The target is a response regulator transcription factor from Nitriliruptor, possibly just one domain of it.

Target sequence: MTRILIVEDDPHVAALVTGLLEFEGYEVVTAVDGLEGLFKVRNADVDAVVLDVMMPDIDGTRVLQQLLEEHDGSLPVPILVMTGSTLGARRCRELLGVRAVIDKPFDPEVLVERVREMLAAATDGPTS

Starting minibinder sequence: MKREKLRKIVRRMLEMVMNGEMDEEEFYELMIEFAEVLVARGKGEDTYDIVMEVVAEVEEELNQ

Predicted complex (target, then binder):
Amino acid sequence: MTRILIVEDDPHVAALVTGLLEFEGYEVVTAVDGLEGLFKVRNADVDAVVLDVMMPDIDGTRVLQQLLEEHDGSLPVPILVMTGSTLGARRCRELLGVRAVIDKPFDPEVLVERVREMLAAATDGPTS
Amino acid sequence: MKREKLRKIVRRMLEMVMNGEMDEEEFYELMIEFAEVLVARGKGEDTYDIVMEVVAEVEEELNQ
């Protein structure tokens, strides 16, 4: 079963996204901040991450930068970023690409579609 | 199968209310948002009614 990590400090957003992804057949684990998120990326055998970079204790872009550094400029799993900051969004798009970033307030339908797309791309590999 | 999956999801969220992690108003707002997204994903217009039926069923189960 595909396991998705949600890193989100807003319990309403976390619950909604969790329910939608579970309805699609995914297993979901949650983290309320970046430190817990990094721990679970490393230890909880997750296949993808949905990351809110606007968390109070740790800038979520530092989570991305740390993972990229640890993996020589790559990510260990696909990551979809949610952001409410114009500057944060631009930086994340530069690091990950346009389709890996969703602006807040987000459309939950778009979020579910992007998760499905990034998992499909990771499983099948790139088509040239 | 989807109705059983929906029941599990609704039960988990309702248990959050019982544990004090959200209040009833937040729960119903969440259920409405969840149902609206499912309708938008092409699950049919009756999906809203089905979600609300499941909410009522799970509430009854947990009151027993």
């Amino acid at each position: 079963m595909t396991r998705i990590l949600i890193v989100e400090d807003d319990p309403h957003v976390a619950a909604l996204v969790t329910g939608l992804l579970e309805f699609e057949g995914y297993e979901v684990v949650t983290a309320v901040d970046g430190l817990e998120g990094l721990f679970k990326v490393r230890n909880a055998d997750v296949d993808a991450v949905v990351l809110d970079v606007m968390m109070p204790d740790i800038d979520g872009t530092r989570v991305l930068q740390q993972l990229l550094e640890e993996h020589d400029g790559s990510l260990p799993v696909p990551i979809l970023v949610m952001t409410g900051s114009t500057l944060g969004a631009r930086r994340c798009r530069e690091l990950l690409g346009v389709r890996a970033v969703i602006d807040k307030p987000f459309d939950p339908e778009v979020l579910v579609e992007r998760v499905r797309e990034m998992l499909a791309a990771a499983t099948d590999g790139p088509t040239s | 199968m989807k109705r059983e999956k929906l029941r599990k999801i609704v039960r988990r969220m309702l248990e959050m209310v019982m544990n004090g992690e959200m209040d009833e108003e937040e729960f119903y707002e969440l259920m409405i948002e969840f149902a609206e997204v499912l309708v938008a994903r092409g699950k049919g217009e009756d999906t809203y009614d089905i979600v609300m039926e499941v909410v009522a069923e799970v509430e009854e189960e947990l009151n027993q």

All structures and changes in binding described here are computed predictions, not measurements.

## Candidate 1

M13Y+K43Y in the binder gives a predicted gain. M13, on the binder's first helix, only grazes target A15 and G19, whereas tyrosine packs against A15 and hydrogen-bonds to the backbone of both. In a binder loop, Y43 rests on target F23, which lysine scarcely reached. Rings plausibly suit both the shallow surface left by small residues and the aromatic F23, though their contributions cannot be separated. This candidate becomes the running best.

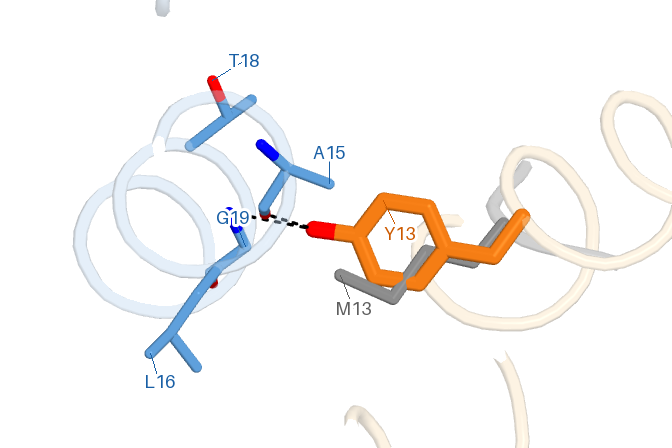
M13Y near target A15, L16, T18 and G19, with the old side chain in gray, the new one in orange and target residues in blue. Only one of the repeated predictions is pictured each time, with dashes for its possible hydrogen bonds; the discussion ignores those that don't recur across predictions.

## Candidate 2

K2R+E26D+L38M underperforms the running best in silico. Binder positions 2 and 38 still lean on target F23, and the shorter acid at 26 remains at the fringe of target H12. Binder F34, however, loses its contact with target L16. Flexible methionine may support the neighboring hydrophobic side chains less well than leucine, but the contacts single out no cause.

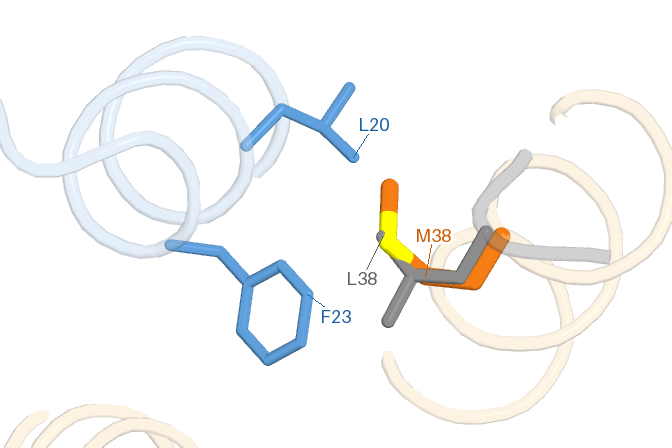
L38M beside target L20 and F23.

## Candidate 3

With I9N+L30W+F34M+L38I, the modelled interface deteriorates sharply, and no reliable binding pose emerges. In the running best, binder I9 covers target G19, E22 and F23, and L30 covers H12, A15 and L16. Binder F34 spans target L16, G19, L20 and F23, while L38 also meets F23. Making one of these side chains polar and reshaping the others probably spoils a close hydrophobic fit.

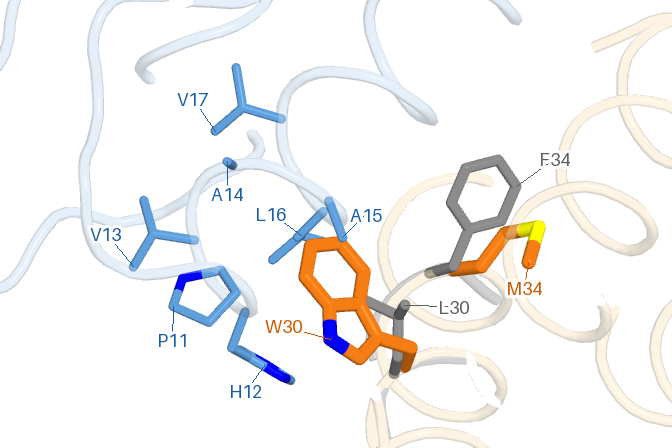
L30W+F34M overlaid on the earlier design's pose, with target P11 through V17.

## Candidate 4

K2H+L6F+F34Q+Y43W brings a large predicted loss and leaves the binder without a credible placement. Binder K2 and Y43 normally pack on target F23, with L6 at its edge, and all receive new rings. F34Q also puts a polar amide against the target's hydrophobic L16, L20 and F23. Burying an amide without hydrogen-bond partners is costly, making it a reasonable suspect, although it is not tested alone.

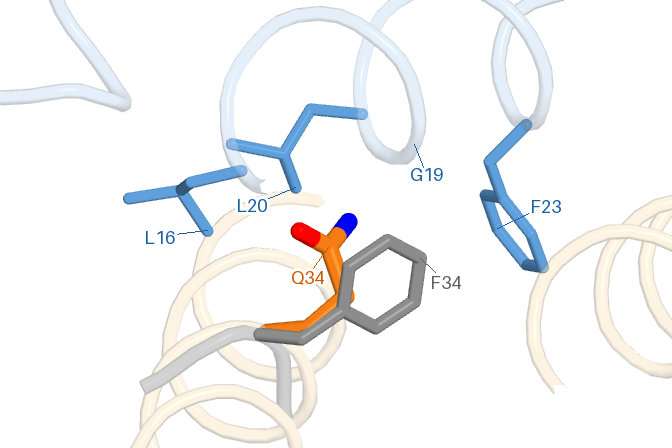
F34Q set onto the earlier design's pose, facing target L16, G19, L20 and F23.

## Candidate 5

Y13M+D23T+V37A leaves predicted binding about level. Restoring methionine at binder position 13 removes the backbone hydrogen bonds to target A15 and G19, while loop position 23 makes no lasting contact either way. Binder A37 keeps target L20 and P108 but no longer reaches E109. Binder F34 also loses target F23, and binder R41 its salt bridge to target E113. These losses do not explain the even result, and they caution against crediting Y13 alone for the earlier gain. The running best stands.

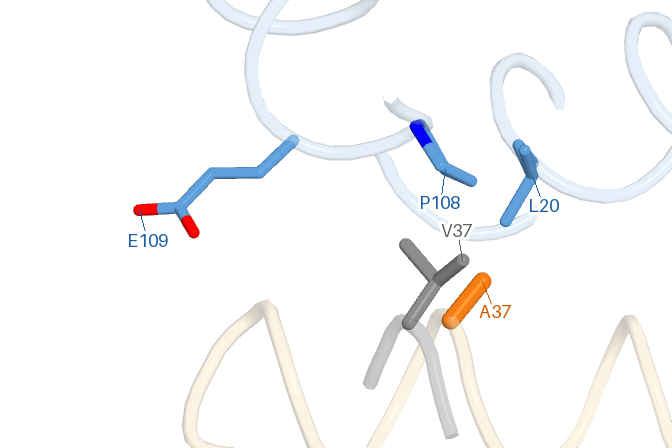
V37A next to target L20, P108 and E109.

## Candidate 6

V17Q+M22F+M31V outperforms the running best in silico and replaces it. In the loop between the binder's first and second helices, M22 only brushed target A15; phenylalanine packs against P11, H12 and A15. A flat ring is well suited to lying against proline and histidine. Binder positions 17 and 31 have no steady contact before or after, so F22 is the likeliest contributor, though not a proven one. The gain comes despite binder Y13 losing its hydrogen bond to target G19.

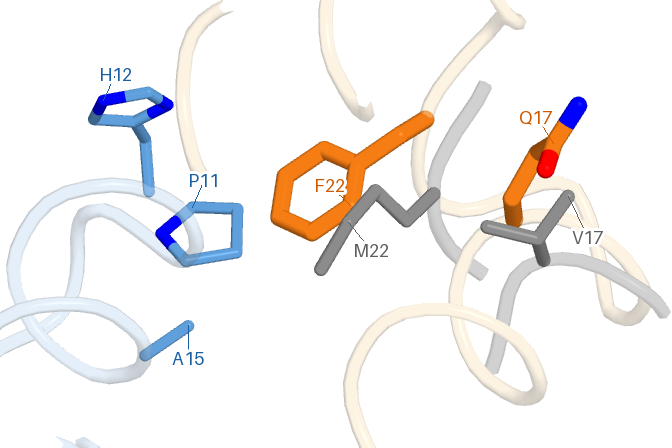
M22F+V17Q, shown with target P11, H12 and A15.

## Candidate 7

For K2E+E33D+F34Q+Y43R, the predicted loss is large, and the complex has no dependable pose. Binder E33 had hydrogen-bonded to target H12 and packed on L16, which the shorter aspartate may not manage. Binder Y43 had packed on target F23 and, in the running best, hydrogen-bonded to E24. Its ring is removed, the charge of binder K2 beside target F23 is reversed, and glutamine again displaces the central F34. Any of these could contribute.

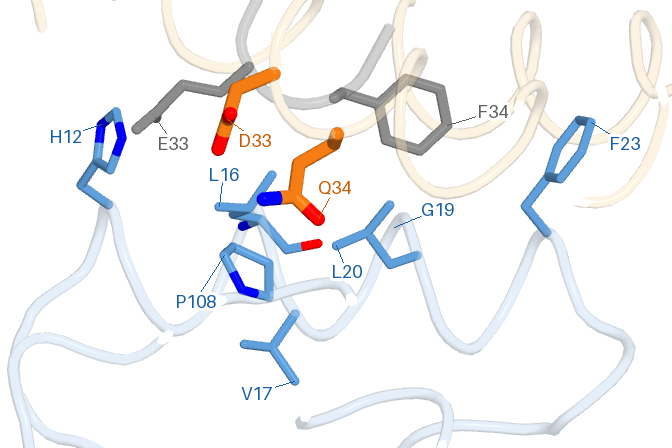
F34Q+E33D superimposed on the earlier design's pose, with target H12, L16, V17, G19, L20, F23 and P108.

## Candidate 8

I9L+R12Y+Y13R+F22N underperforms badly in silico, yielding no trustworthy pose. Binder R12 gives up the charge behind its salt bridge to target E22. The binder rings at 13 and 22, which covered target A15 and the P11/H12 patch, give way to polar side chains, and leucine changes the shape presented to target G19, E22 and F23. The combination probably removes too much complementarity along this target helix.

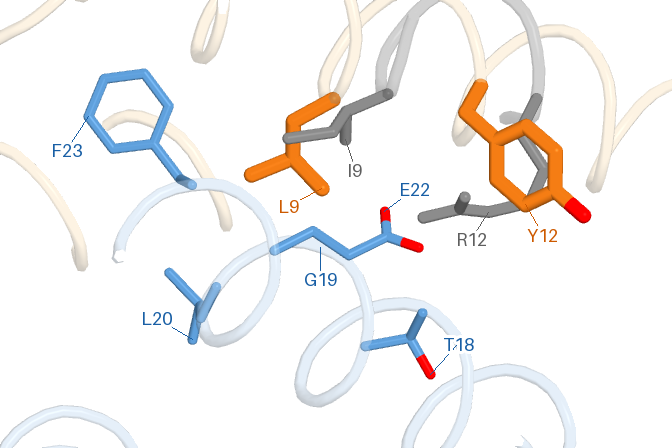
I9L+R12Y placed on the earlier design's pose, alongside target T18, G19, L20, E22 and F23.

## Candidate 9

V37A+E59V makes no appreciable difference to predicted binding. Binder V37 touches target L20, P108 and E109, while alanine keeps only L20. Position 59, on the binder's third helix, forms no stable contact as either residue. V37A has now appeared in two neutral candidates, suggesting that valine's extra reach adds little. Neither mutation is kept.

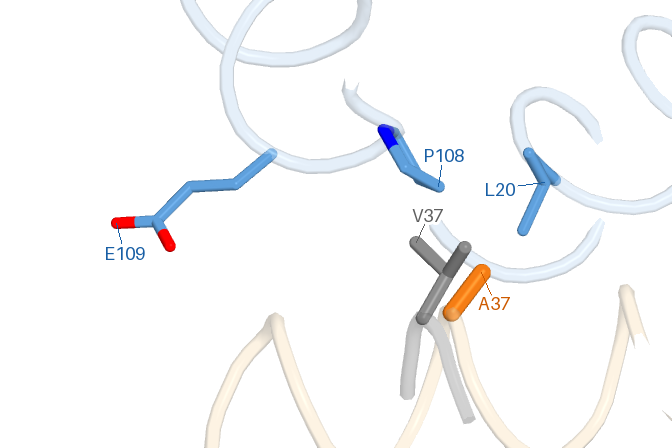
V37A with target L20, P108 and E109.

## Candidate 10

The combination F22H+V37I+Y43F produces a predicted loss. The more polar histidine at binder position 22 holds none of phenylalanine's contacts with target P11, H12 and A15. Binder F43 stays on target F23 but lacks the hydroxyl that bonded to E24, and binder I9 loses target E22. Binder I37 trades target E109 for L16, and binder R41 gains a salt bridge to E109, evidently without making up the difference. The result fits a useful role for binder F22.

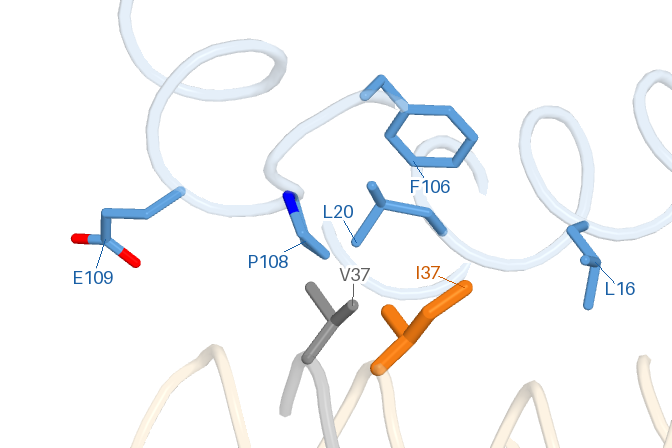
V37I among target L16, L20, F106, P108 and E109.

## Candidate 11

With K2R+V10I+E29T+E36S, the modelled interface improves. Near the binder's N-terminus, R2 keeps lysine's packing on target F23 and adds a hydrogen bond to its backbone. Binder T29 comes just within reach of target H12, while positions 10 and 36 still make no steady contact. Removing two glutamates may also ease repulsion from the acidic target. K2R was part of the unfavorable candidate 2, so its effect cannot be read apart from its companions. All four mutations enter the running best.

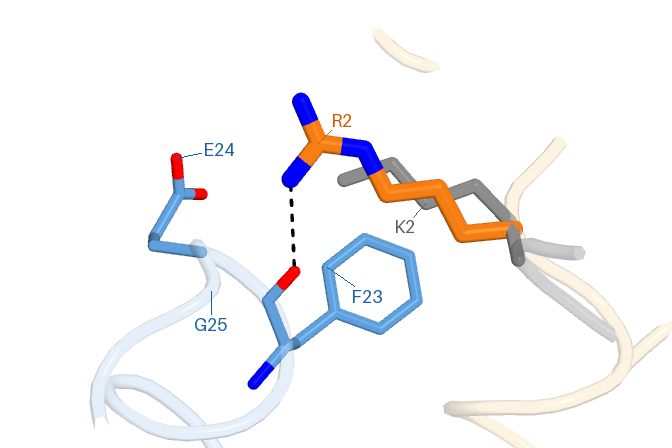
K2R beside target F23, E24 and G25.

## Candidate 12

R12Y+L38Y leads to a large predicted loss. Binder Y12 packs on target A15 and T18 but forfeits the salt bridge to E22. Binder Y38 retains target F23, reaches L20 and hydrogen-bonds to E24. Around it, though, binder Y43 loses target F23, binder R2 loses its backbone hydrogen bond, and binder R41 leaves target V112. The bulky ring seems to make its new contacts at its neighbors' expense.

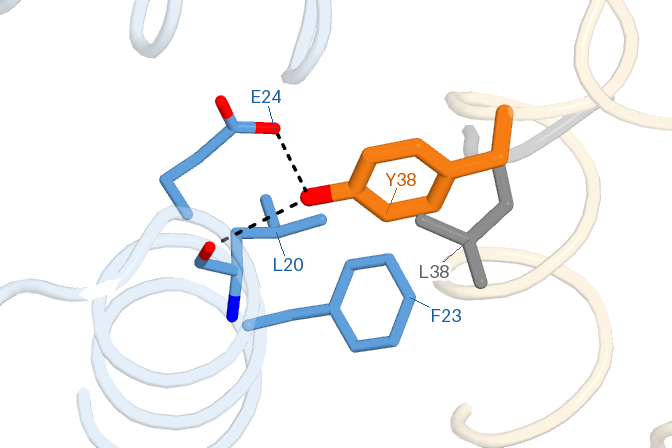
L38Y with target L20, F23 and E24.

## Candidate 13

R2W+L6N+I9T+L30F fares far worse in silico, and no convincing pose is found. Tryptophan replaces the binder arginine that bonded to the backbone of target F23. Binder L6, at the rim of F23, and I9, lying across target G19, E22 and F23, both become more polar. Binder L30 is enlarged against target H12, A15 and L16. As in candidate 3, altering 9 and 30 together accompanies a lost pose, plausibly because both need a close aliphatic fit.

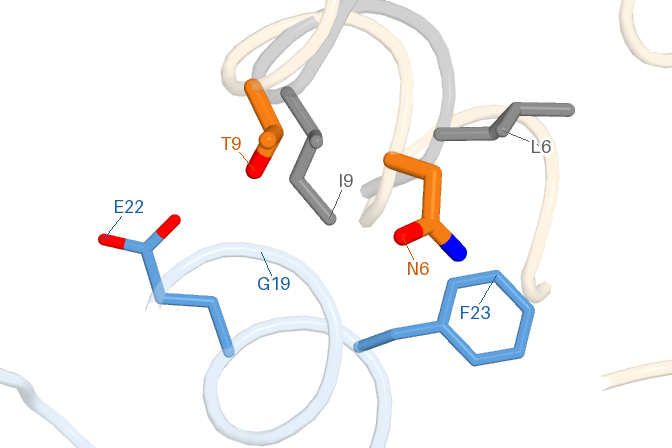
I9T+L6N overlaid on the earlier design's pose, near target G19, E22 and F23.

## Candidate 14

Under R12Y+Y13F, the modelled interface deteriorates. Binder Y12 again exchanges the salt bridge with target E22 for packing on A15 and T18. Binder F13 lies on target A15 and G19 but, having no hydroxyl, loses the hydrogen bond to the A15 backbone. New contacts from binder K5 and L6 to target F23 do not compensate. The loss is milder than in candidate 12, which shares R12Y, suggesting that L38Y did harm of its own there.

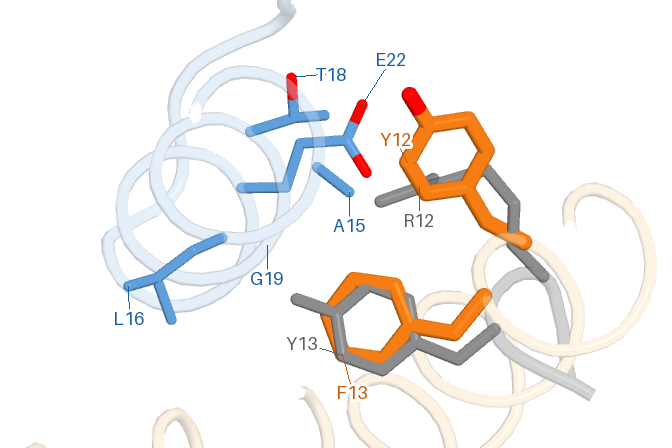
Y13F+R12Y, shown with target A15, L16, T18, G19 and E22.

## Candidate 15

R2K+Y13I underperforms in silico. Binder K2 preserves both the packing and the backbone hydrogen bond at target F23, so that bond does not require arginine. Binder I13 loses tyrosine's hydrogen bond and hardly reaches target A15. Binder F22 also loses A15, although E26 gains packing on target H12. Poorer coverage of A15 is the likelier explanation. Since methionine was tolerated at 13 in candidate 5, isoleucine's short, branched shape may matter more than the missing bond.

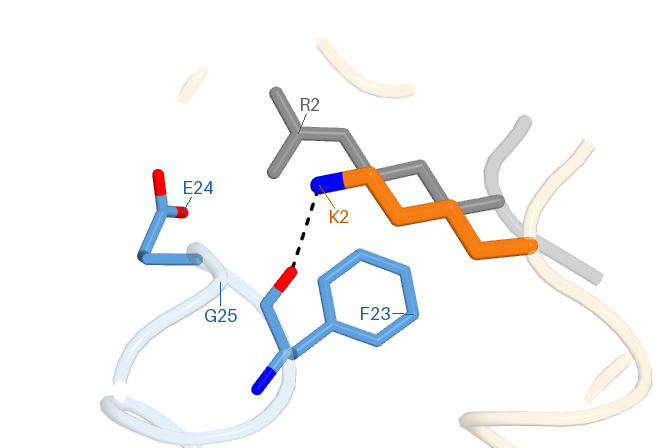
R2K near target F23, E24 and G25.

## Candidate 16

E26F+A40L results in a predicted loss. Both mutations, on the binder's second helix, turn marginal contacts into packing: F26 on target H12 and L40 on target E109. Meanwhile binder F22 loses target H12 and binder M16 loses target A15. The new ring may compete with F22 for the same histidine, and leucine offers no charge complement to a glutamate.

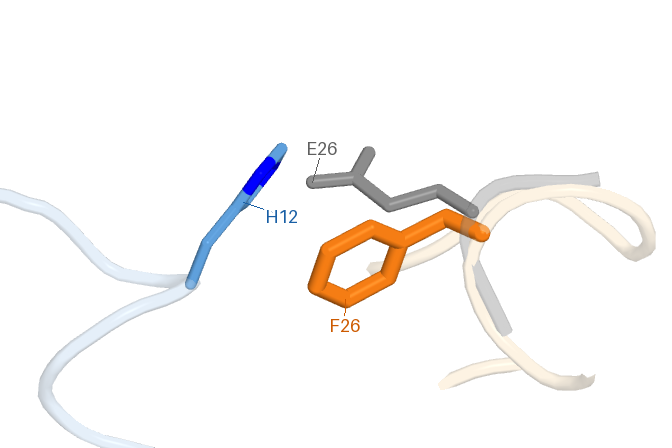
E26F beside target H12.

## Candidate 17

R2P+Y13E+L38K gives a large predicted loss, with no well-defined pose. Proline at binder position 2 cannot supply arginine's side-chain hydrogen bond to target F23. Glutamate replaces the binder ring on target A15, and lysine replaces the binder leucine against target F23. Both put charge where nonpolar packing had been, a likely cost, though the three effects cannot be disentangled.

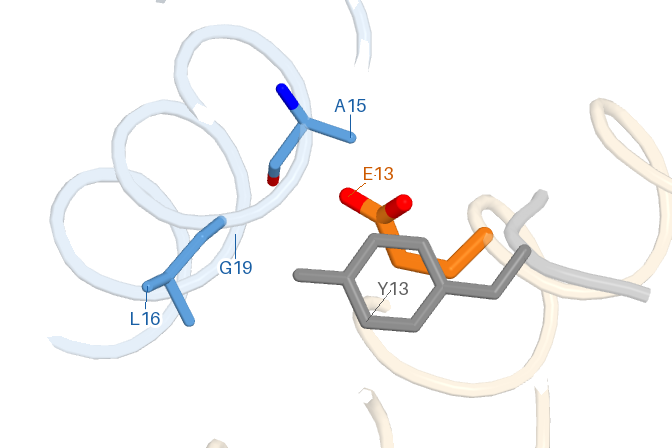
Y13E laid over the earlier design's pose, with target A15, L16 and G19.

## What the predictions favor

The overall best is candidate 11, carrying K2R+V10I+M13Y+V17Q+M22F+E29T+M31V+E36S+K43Y. It far outperforms the starting design in silico, and its interface is modelled with confidence.

Final sequence: MRREKLRKIIRRYLEMQMNGEFDEEEFYTLVIEFASVLVARGYGEDTYDIVMEVVAEVEEELNQ

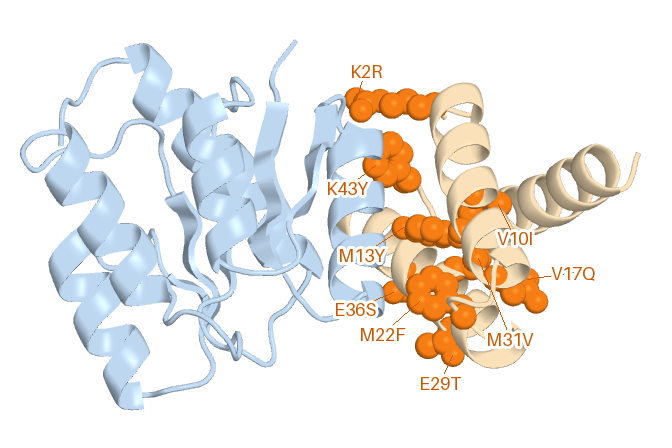
The final complex, with the target in pale blue, the binder in pale orange and side chains that differ from the start as orange spheres.

The predictions favor a close hydrophobic fit along the target helix running from P11 to E24. Binder I9, L30, F34 and L38 form its center, covering target L16, G19, L20 and F23. Every candidate altering one of them does worse, although always in company with other mutations.

Around that center, aromatic side chains are favored: phenylalanine at binder position 22 for target P11, H12 and A15, tyrosine at 43 for target F23 and, less certainly, tyrosine at 13 for target A15. Binder M16 adds packing on A15, and position 37 accepts valine or alanine against target L20.

The best design's polar contacts pair binder R12 with target E22, binder R41 with target E24, and binder E33 with target H12. A long basic residue at binder position 2 can reach the backbone of target F23.

The predictions argue against polar or charged groups in the hydrophobic center, against trading the R12 salt bridge for packing, and against extra bulk at binder positions 26 or 38, where new contacts appear to displace existing ones.